The target is diaminobutyrate--2-oxoglutarate aminotransferase from a Planctomycetota bacterium.

Target sequence: MRLRGACLRLPVTEPTSLIESIFWDCLGHKHYTRLEGGAAEPEYFPADTAASRPARIVYRQNFIASAFHEVAHWCIAGAQRRKQADFGYWYEGDGRDQQAQGRFLQVEVRPQAVESFFHAAWGSTFHPSLDNLHGPAGDVRAFAQAIADERQRLQRQCLPPRAAIFAQALANAPQGDSKP

Starting nanobody, numbered sequentially along its chain: QVQLVETGGGLVQTGGSLRLSCKASGRTSDIYRMGWFRQAPGKERDFVAKIVVLVGITTYADSVKGRFTISRDNASNMVYLLMNNLKPEDTAVYYCAAQRPREDENEPRGEWDYWGQGTQVTVSS

Predicted structure:
Amino acid sequence: MRLRGACLRLPVTEPTSLIESIFWDCLGHKHYTRLEGGAAEPEYFPADTAASRPARIVYRQNFIASAFHEVAHWCIAGAQRRKQADFGYWYEGDGRDQQAQGRFLQVEVRPQAVESFFHAAWGSTFHPSLDNLHGPAGDVRAFAQAIADERQRLQRQCLPPRAAIFAQALANAPQGDSKP
Amino acid sequence: QVQLVETGGGLVQTGGSLRLSCKASGRTSDIYRMGWFRQAPGKERDFVAKIVVLVGITTYADSVKGRFTISRDNASNMVYLLMNNLKPEDTAVYYCAAQRPREDENEPRGEWDYWGQGTQVTVSS
Repeated sequence: MRLRGACLRLPVTEPTSLIESIFWDCLGHKHYTRLEGGAAEPEYFPADTAASRPARIVYRQNFIASAFHEVAHWCIAGAQRRKQADFGYWYEGDGRDQQAQGRFLQVEVRPQAVESFFHAAWGSTFHPSLDNLHGPAGDVRAFAQAIADERQRLQRQCLPPRAAIFAQALANAPQGDSKP
Repeated sequence: QVQLVETGGGLVQTGGSLRLSCKASGRTSDIYRMGWFRQAPGKERDFVAKIVVLVGITTYADSVKGRFTISRDNASNMVYLLMNNLKPEDTAVYYCAAQRPREDENEPRGEWDYWGQGTQVTVSS
């Protein structure tokens, strides 16, 4: 028996639609930057003032983890870097050579540690991104440990300023903090 | 399973201070947020304060901002609520609560998974 579309027409507010609104409200309008999904691969486009178009942080499909990952990179990127396009934030496909792998590990620890705070603030589970990581199990374990160490360091000090603003906004978001 | 036990409730005069404690035990590695709620007689349970365990971000109900402070001892899985400048309207049963992270991105994330038994706070005039 097949359910008709009326049974499936329940309003579905994608969590990423709310996350996009939170980003705009706390950071996006000030920095002239939008967070948007739907891409096959992540991408960053700087603002085009001639076209009256904000900068765009584009994340993969409707994945929360991709949205948080790209915002984490954006929060770490300096003003000069945010004037440049970026295609996937150092991603390479499987088969990355060992030198490129080492650079991936160096540049991904801090963004993923920051990303983990977004997951904690939102209430979702952080999983280290291993899509572009190859090598022995020890490299994977060392990467996870490096992220954990960076999380502890950030707990003692502070998040990058834009990351702190976004994490606070995520933690404050209306999310049915229900009375039992 | 996680168990939460509140202590520190009692009777205090208006303007006084009290510190509530909540001890979490069991599978505490699954706790991402802890918080305090309260229920006055004849009323629904209201949010008071929450803390995001990993990052220490705190959120307060407007009625307690500036008077209450939530904090956590990272080593002991203890969460505290320091209540200063207490008022009669703060009289309630106070409940500690905890959330686990959601694995499914589409699951509701506002639900609190674990609750304590509650501790009575009475603020006398």

Every structure and outcome here is a computed prediction, and none rests on measurement.

## Mutant 1: position 102

What does Arg102→Met do in the binder's CDR3?

Prediction: The mutant outperforms the starting design in silico by a wide margin and becomes the running best. Arginine used only its backbone, hydrogen bonding to the target's Gly123 and Thr125. Methionine keeps the Gly123 bond and also lies against target Trp122, Gly123 and Ser124. A flexible, uncharged side chain may settle onto this stretch more easily.

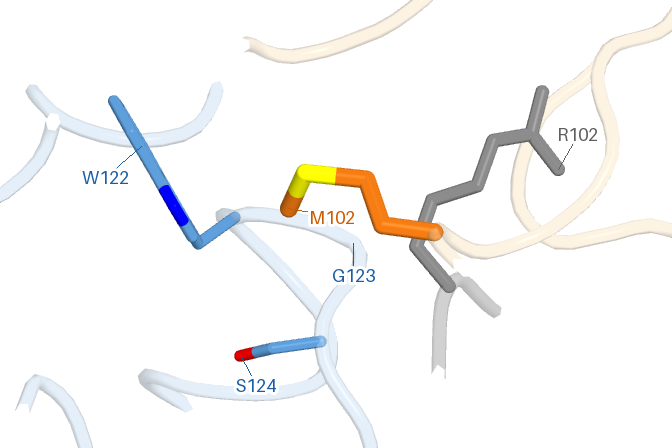
Arg102→Met beside target Trp122, Gly123 and Ser124, with the old side chain gray, the new one orange and target residues blue. In every panel, a dashed line is a polar contact in that particular model; only those that persist from model to model count as bonds in the text.

## Mutant 2: positions 32 and 102

How does Tyr32→Leu/Met102→Val, in CDR1 and CDR3, compare with the running best?

Prediction: It is far less likely to bind, by the model, which finds no reliable placement for it. In the running best, both binder residues touch the target's Trp122 and Gly123, and Tyr32 hydrogen bonds to the Trp122 backbone. Losing the aromatic ring and hydroxyl, shortening methionine, or both could be responsible.

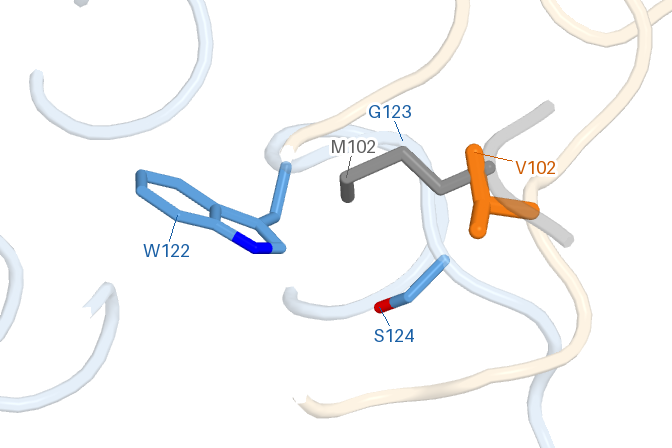
Met102→Val with target Trp122, Gly123 and Ser124.

## Mutant 3: position 58

Does Thr58→Ser matter in CDR2?

Prediction: The change is predicted to be neutral, and the running best stays. Both residues hydrogen bond to the target's Gln168 through the binder backbone, which probably makes threonine's methyl group dispensable.

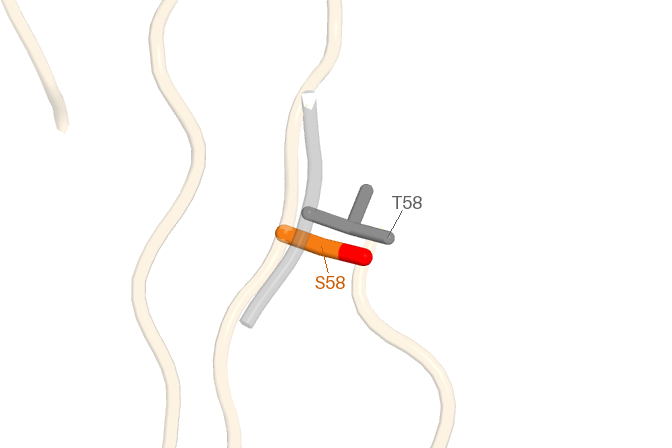
Thr58→Ser, with no target residue near enough to be drawn.

## Mutant 4: positions 101 and 102

What follows from Pro101→Leu/Met102→Arg in CDR3?

Prediction: The pair is predicted to be strongly deleterious and is dropped. No dependable pose emerges. Restoring arginine undoes the earlier gain from methionine against target Trp122 to Ser124. The binder's Pro101 only grazed target Gly123, though replacing it may also loosen the loop.

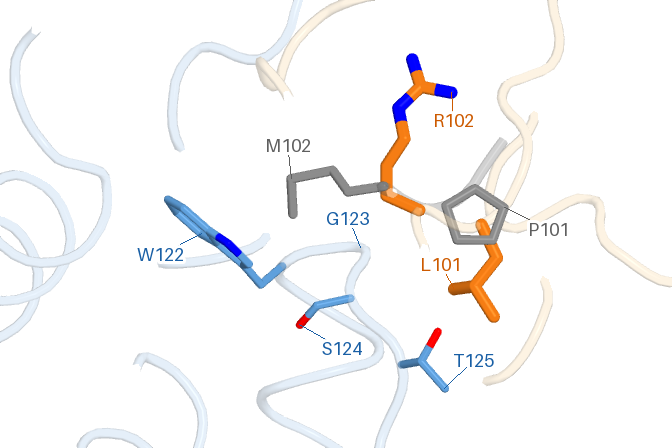
Pro101→Leu/Met102→Arg with target Trp122, Gly123, Ser124 and Thr125.

## Mutant 5: position 105

How does CDR3 respond to Glu105→Pro?

Prediction: Predicted binding is stronger, making this the running best. Glutamate touched only the target's Ile64. Proline keeps that contact, adds target His119 and Ser124, and makes a backbone hydrogen bond to Trp122. Nearby, binder Asn106 gains a bond to the backbone of target Asn62. The compact ring plausibly holds the loop in a shape that fits, while removing a charge beside a hydrophobic residue.

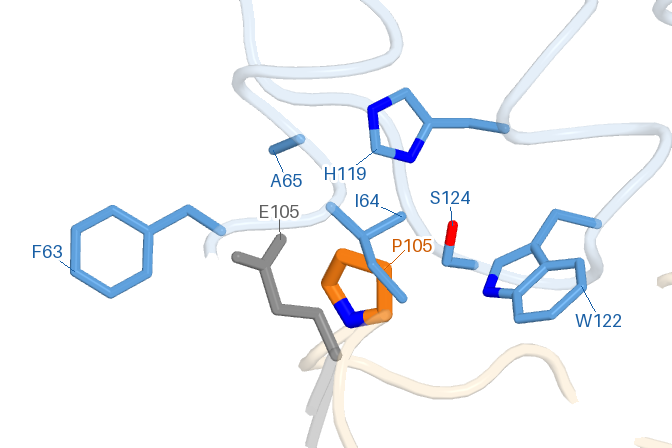
Glu105→Pro among target Phe63, Ile64, Ala65, His119, Trp122 and Ser124.

## Mutant 6: positions 52 and 57

What comes of Val52→Phe/Ile57→Ser in CDR2?

Prediction: The mutant ties with the running best in silico and is not kept. Phenylalanine rests on the target's Ala121 and Ala171, which valine only brushed. Serine trades isoleucine's packing against target Ala167, Gln168 and Ala171 for a hydrogen bond to Gln168. A gain and a loss may cancel, or both changes may matter little.

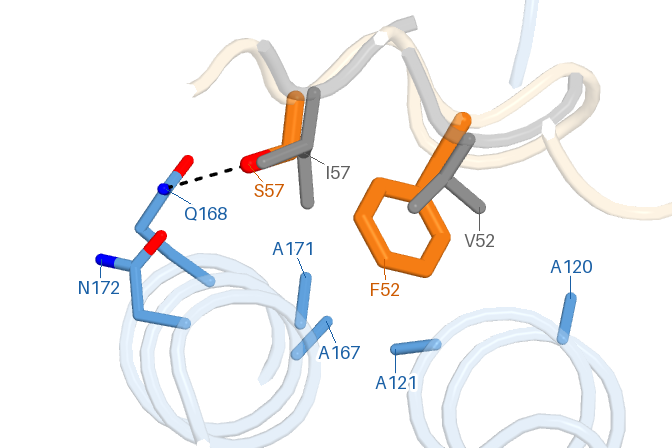
Val52→Phe/Ile57→Ser near target Ala120, Ala121, Ala167, Gln168, Ala171 and Asn172.

## Mutant 7: positions 32 and 103

Where does Tyr32→Leu/Glu103→Arg, in CDR1 and CDR3, leave the design?

Prediction: It underperforms badly in silico and is discarded. Leucine touches the target's Ala120 and Gly123, losing tyrosine's contact with Trp122. Glutamate's hydrogen bond to target His127 disappears, and arginine finds no stable partner. The binder shifts, and its Pro105 loses its bond to Trp122. Both mutants carrying Leu32 fare poorly, but neither isolates it.

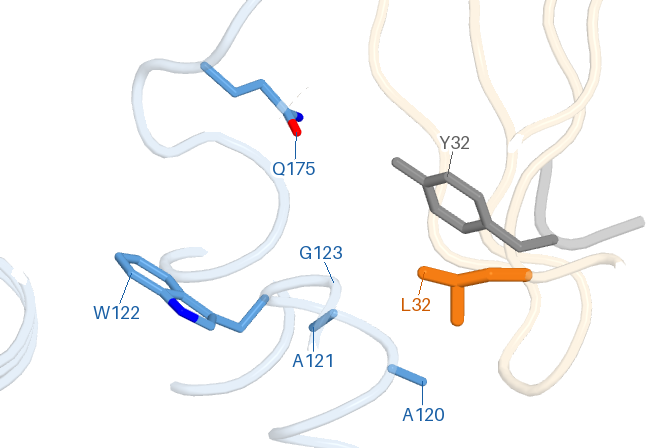
Tyr32→Leu with target Ala120, Ala121, Trp122, Gly123 and Gln175.

## Mutant 8: positions 105 and 106

What is the effect of Pro105→Ile/Asn106→Tyr in CDR3?

Prediction: Predicted binding is much weaker, so the running best stands. The model cannot place this mutant with confidence. It gives up both the proline nestled among target Ile64, His119 and Ser124 and the asparagine that hydrogen bonds to the backbone of target Asn62 and Ile64. The bulkier pair may distort this part of the loop.

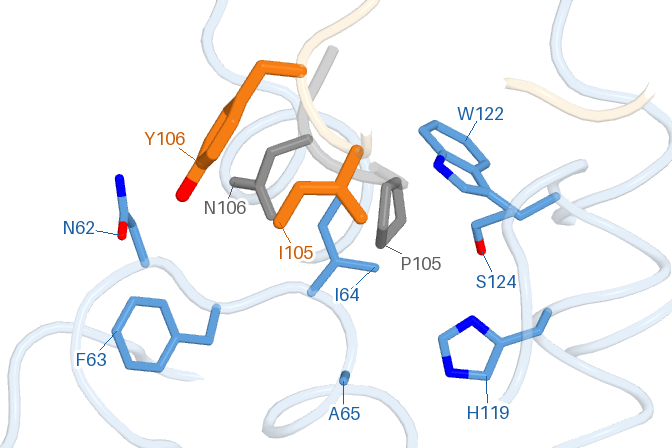
Pro105→Ile/Asn106→Tyr near target Asn62, Phe63, Ile64, Ala65, His119, Trp122 and Ser124.

## Mutant 9: position 106

And what does Asn106→Tyr do alone?

Prediction: It is predicted to be deleterious, though less so than the pair, and is not kept. Tyrosine retains the bond to the target's Ile64 backbone and reaches Pro15, but loses the Asn62 bond. Binder Pro105 also slips off target His119. A small amide seems to suit this exposed backbone, and the milder outcome suggests that replacing Pro105 carried its own cost.

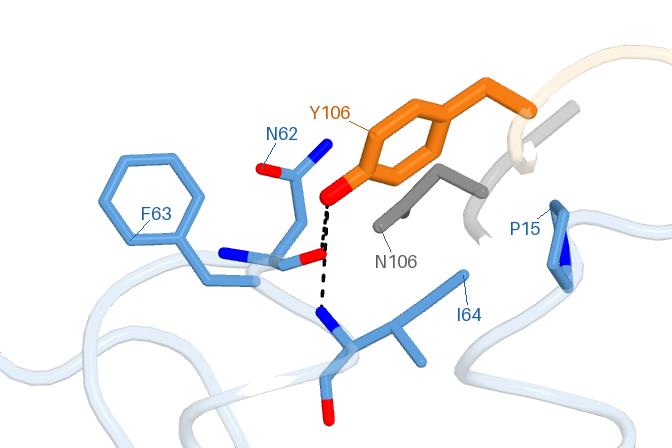
Asn106→Tyr with target Pro15, Asn62, Phe63 and Ile64.

## Mutant 10: positions 55 and 101

How does Val55→Ile/Pro101→Arg, in CDR2 and CDR3, fare?

Prediction: The mutant is more likely to bind, by the model, and takes over as the running best. Isoleucine extends valine's contact with the target's Phe117 to Ala120 and Ala121, covering more of a nonpolar helix face. Arginine keeps proline's contact with target Ser124, and adds packing and a hydrogen bond at Thr125. Either change could supply the gain.

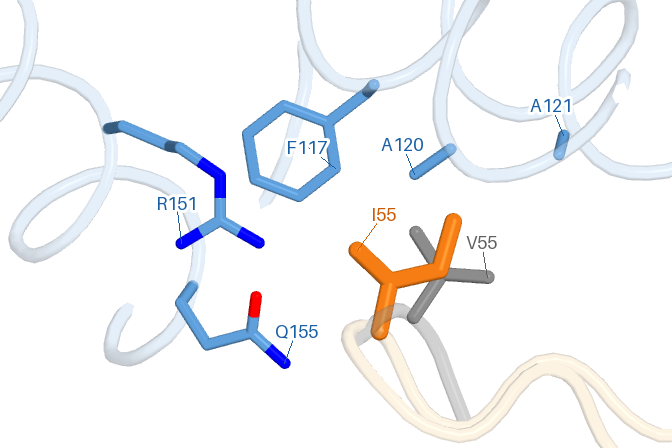
Val55→Ile with target Phe117, Ala120, Ala121, Arg151 and Gln155.

## Mutant 11: positions 33 and 102

What happens with Arg33→Asn/Met102→Leu, in CDR1 and CDR3?

Prediction: This mutant underperforms in silico and is set aside. Arginine formed a salt bridge with the target's Asp177 and a hydrogen bond to the Gln175 backbone, whereas the shorter, neutral asparagine scarcely reaches Gln175. Leucine preserves the backbone bonds to target Gly123 and Thr125 but loses methionine's packing on Trp122 and Gly123. The two costs cannot be separated.

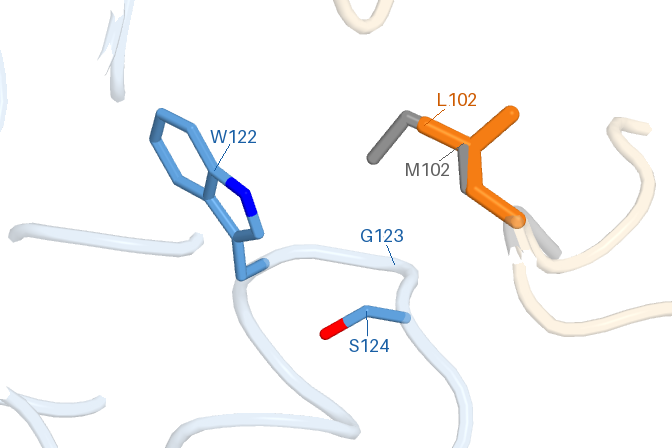
Met102→Leu beside target Trp122, Gly123 and Ser124.

## Mutant 12: position 55

What does Ile55→Trp bring to CDR2?

Prediction: Predicted binding is weaker, and isoleucine stays. Tryptophan still touches the target's Phe117, but leaves Ala120 and Ala121 for Gln155, Leu159 and Ala167. The large ring may be unable to sit where isoleucine does, and its new contacts apparently do not compensate.

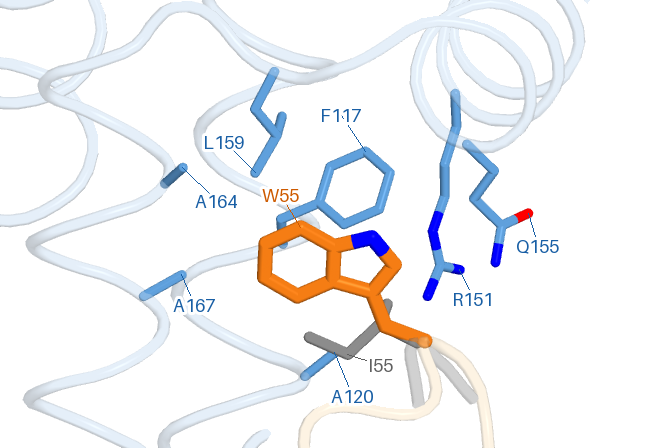
Ile55→Trp among target Phe117, Ala120, Arg151, Gln155, Leu159, Ala164 and Ala167.

## Mutant 13: position 109

Does Arg109→Ile in CDR3 make a difference?

Prediction: The change is predicted to be neutral and is not carried forward. Isoleucine loses arginine's hydrogen bonds to the target's Gln175 and Trp122 backbone, yet still lies against both residues. Those bonds may add little, since polar groups must give up water to form them.

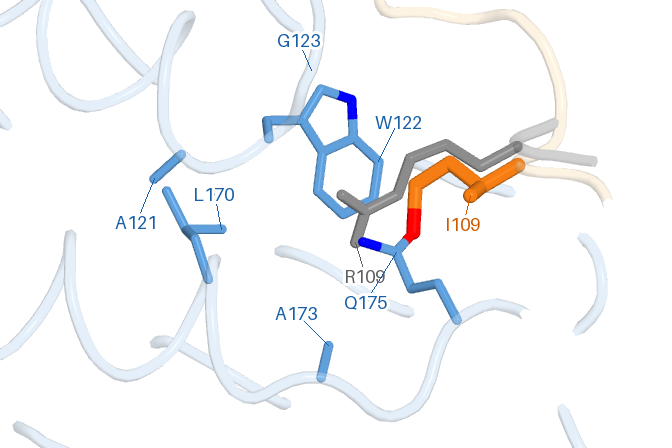
Arg109→Ile near target Ala121, Trp122, Gly123, Leu170, Ala173 and Gln175.

## Mutant 14: position 109

What about Arg109→Phe?

Prediction: Predicted binding is about the same, so arginine remains. Phenylalanine also covers the target's Trp122 and Gln175 without hydrogen bonding. Charged, aliphatic and aromatic side chains all serve here, suggesting that the shared packing matters more than the chemistry.

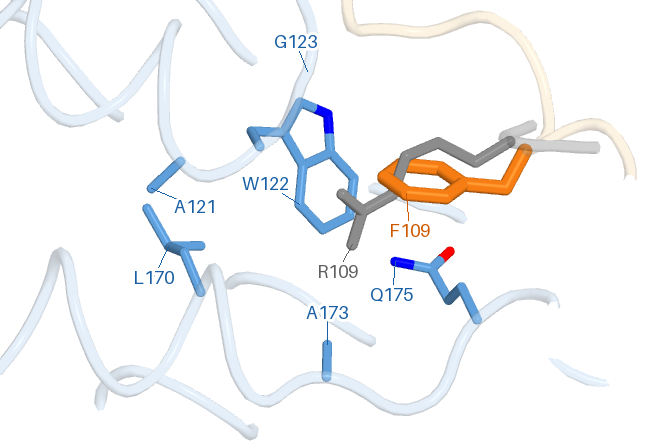
Arg109→Phe near target Ala121, Trp122, Gly123, Leu170, Ala173 and Gln175.

## Mutant 15: position 52

How does Val52→Leu play out in CDR2?

Prediction: The mutant is less likely to bind, by the model, and valine is retained. Leucine adds the target's Ala171 to the existing Ala121 contact. However, binder Tyr32 leaves target Trp122, and binder Lys50 and Thr58 lose hydrogen bonds to target Ala173 and Gln168. Leucine may nudge its neighbors out of place, but size alone is no explanation, as phenylalanine was tolerated alongside Ser57.

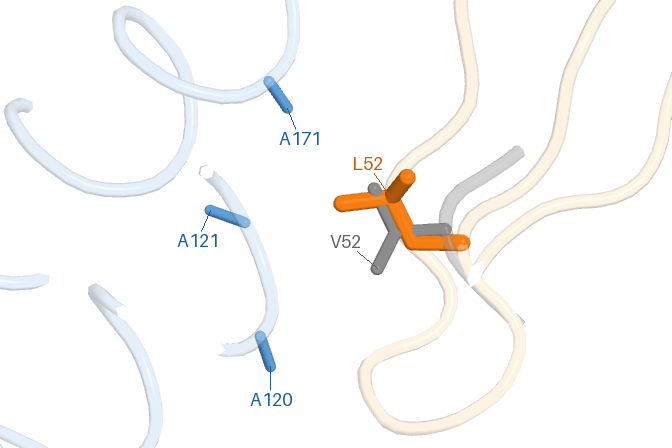
Val52→Leu with target Ala120, Ala121 and Ala171.

## Mutant 16: positions 57 and 107

What results from Ile57→Leu/Glu107→Leu, in CDR2 and CDR3?

Prediction: The pair is predicted to be beneficial and gives a new running best. Leu57 meets the same target residues as isoleucine did, namely Ala167, Gln168 and Ala171. Leu107, like glutamate, only skims target Pro15. Binder Met102 even loses its packing on target Gly123. The contacts do not explain the gain or show which change causes it.

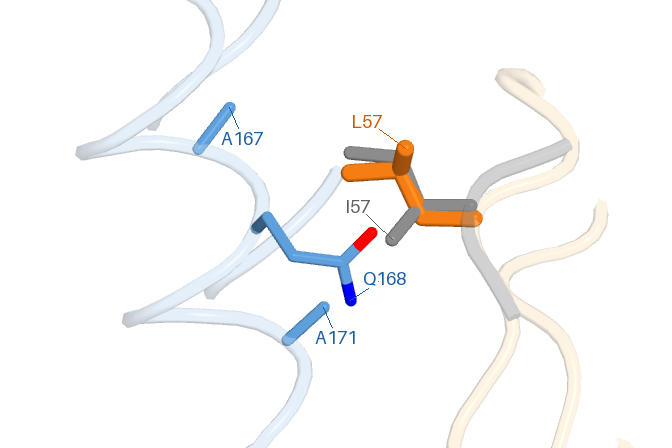
Ile57→Leu against target Ala167, Gln168 and Ala171.

## Mutant 17: positions 55 and 105

How does the model treat Ile55→Lys/Pro105→Asn, in CDR2 and CDR3?

Prediction: Predicted binding is far weaker, and the running best holds. No convincing bound arrangement appears. Lysine would bring a charge to the nonpolar patch of target Phe117, Ala120 and Ala121. Asparagine removes the rigid ring beside target Ile64, His119 and Ser124. Either could be damaging.

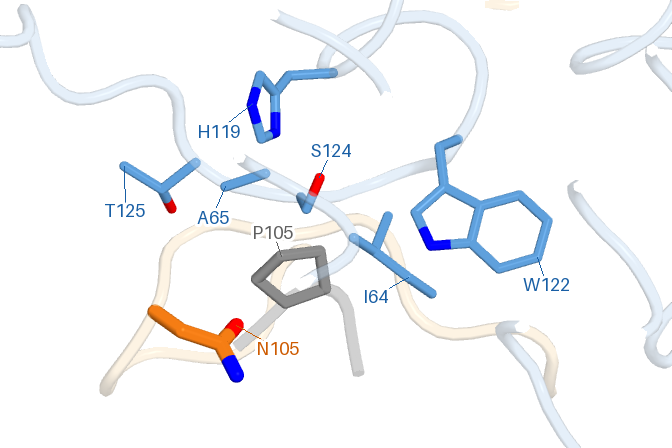
Pro105→Asn, laid onto the earlier design's pose, with target Ile64, Ala65, His119, Trp122, Ser124 and Thr125.

## The overall best

Mutant 16 is the overall best, carrying Val55→Ile/Ile57→Leu/Pro101→Arg/Arg102→Met/Glu105→Pro/Glu107→Leu. It far outperforms the starting design in silico, and its interface is modelled with confidence.

Final sequence: QVQLVETGGGLVQTGGSLRLSCKASGRTSDIYRMGWFRQAPGKERDFVAKIVVLIGLTTYADSVKGRFTISRDNASNMVYLLMNNLKPEDTAVYYCAAQRRMEDPNLPRGEWDYWGQGTQVTVSS

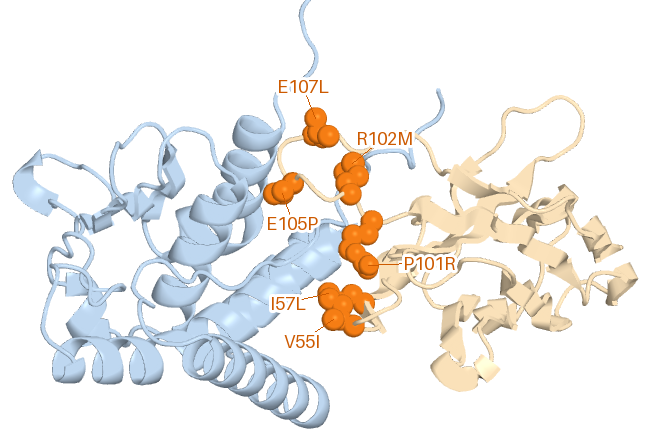
The whole final complex, with the target pale blue, the binder pale orange and side chains that differ from the start as orange spheres.

## What this target wants

The predictions favor medium-sized hydrophobic side chains in CDR2: binder Val52 and Ile55 against the target helix bearing Phe117, Ala120 and Ala121, and Leu57 against target Ala167, Gln168 and Ala171.

Along target Trp122 to His127, they favor binder Tyr32, Arg101, Met102 and Glu103. Methionine is the largest isolated gain, although it ends up holding the target through backbone bonds, so packing may not be the whole reason. Near target Ile64, the model prefers a rigid proline at binder position 105 and a small amide at 106.

The target's Asp177 is met by positive charges from binder Arg33 and Lys50 and by the aromatic Phe37, Phe47 and Trp112, though none of these was changed alone. Binder position 58 accepts serine, and 109 accepts varied side chains that cover target Trp122 and Gln175.

The predictions argue against Leu52, Trp55, Tyr106 and a return to Arg102 in the binder. They also caution against Leu32, Asn33, Lys55, Leu101, Val102, Leu102, Arg103, Ile105 and Asn105, which appear only in losing pairs. Reaching additional target residues is not enough when the established contacts suffer.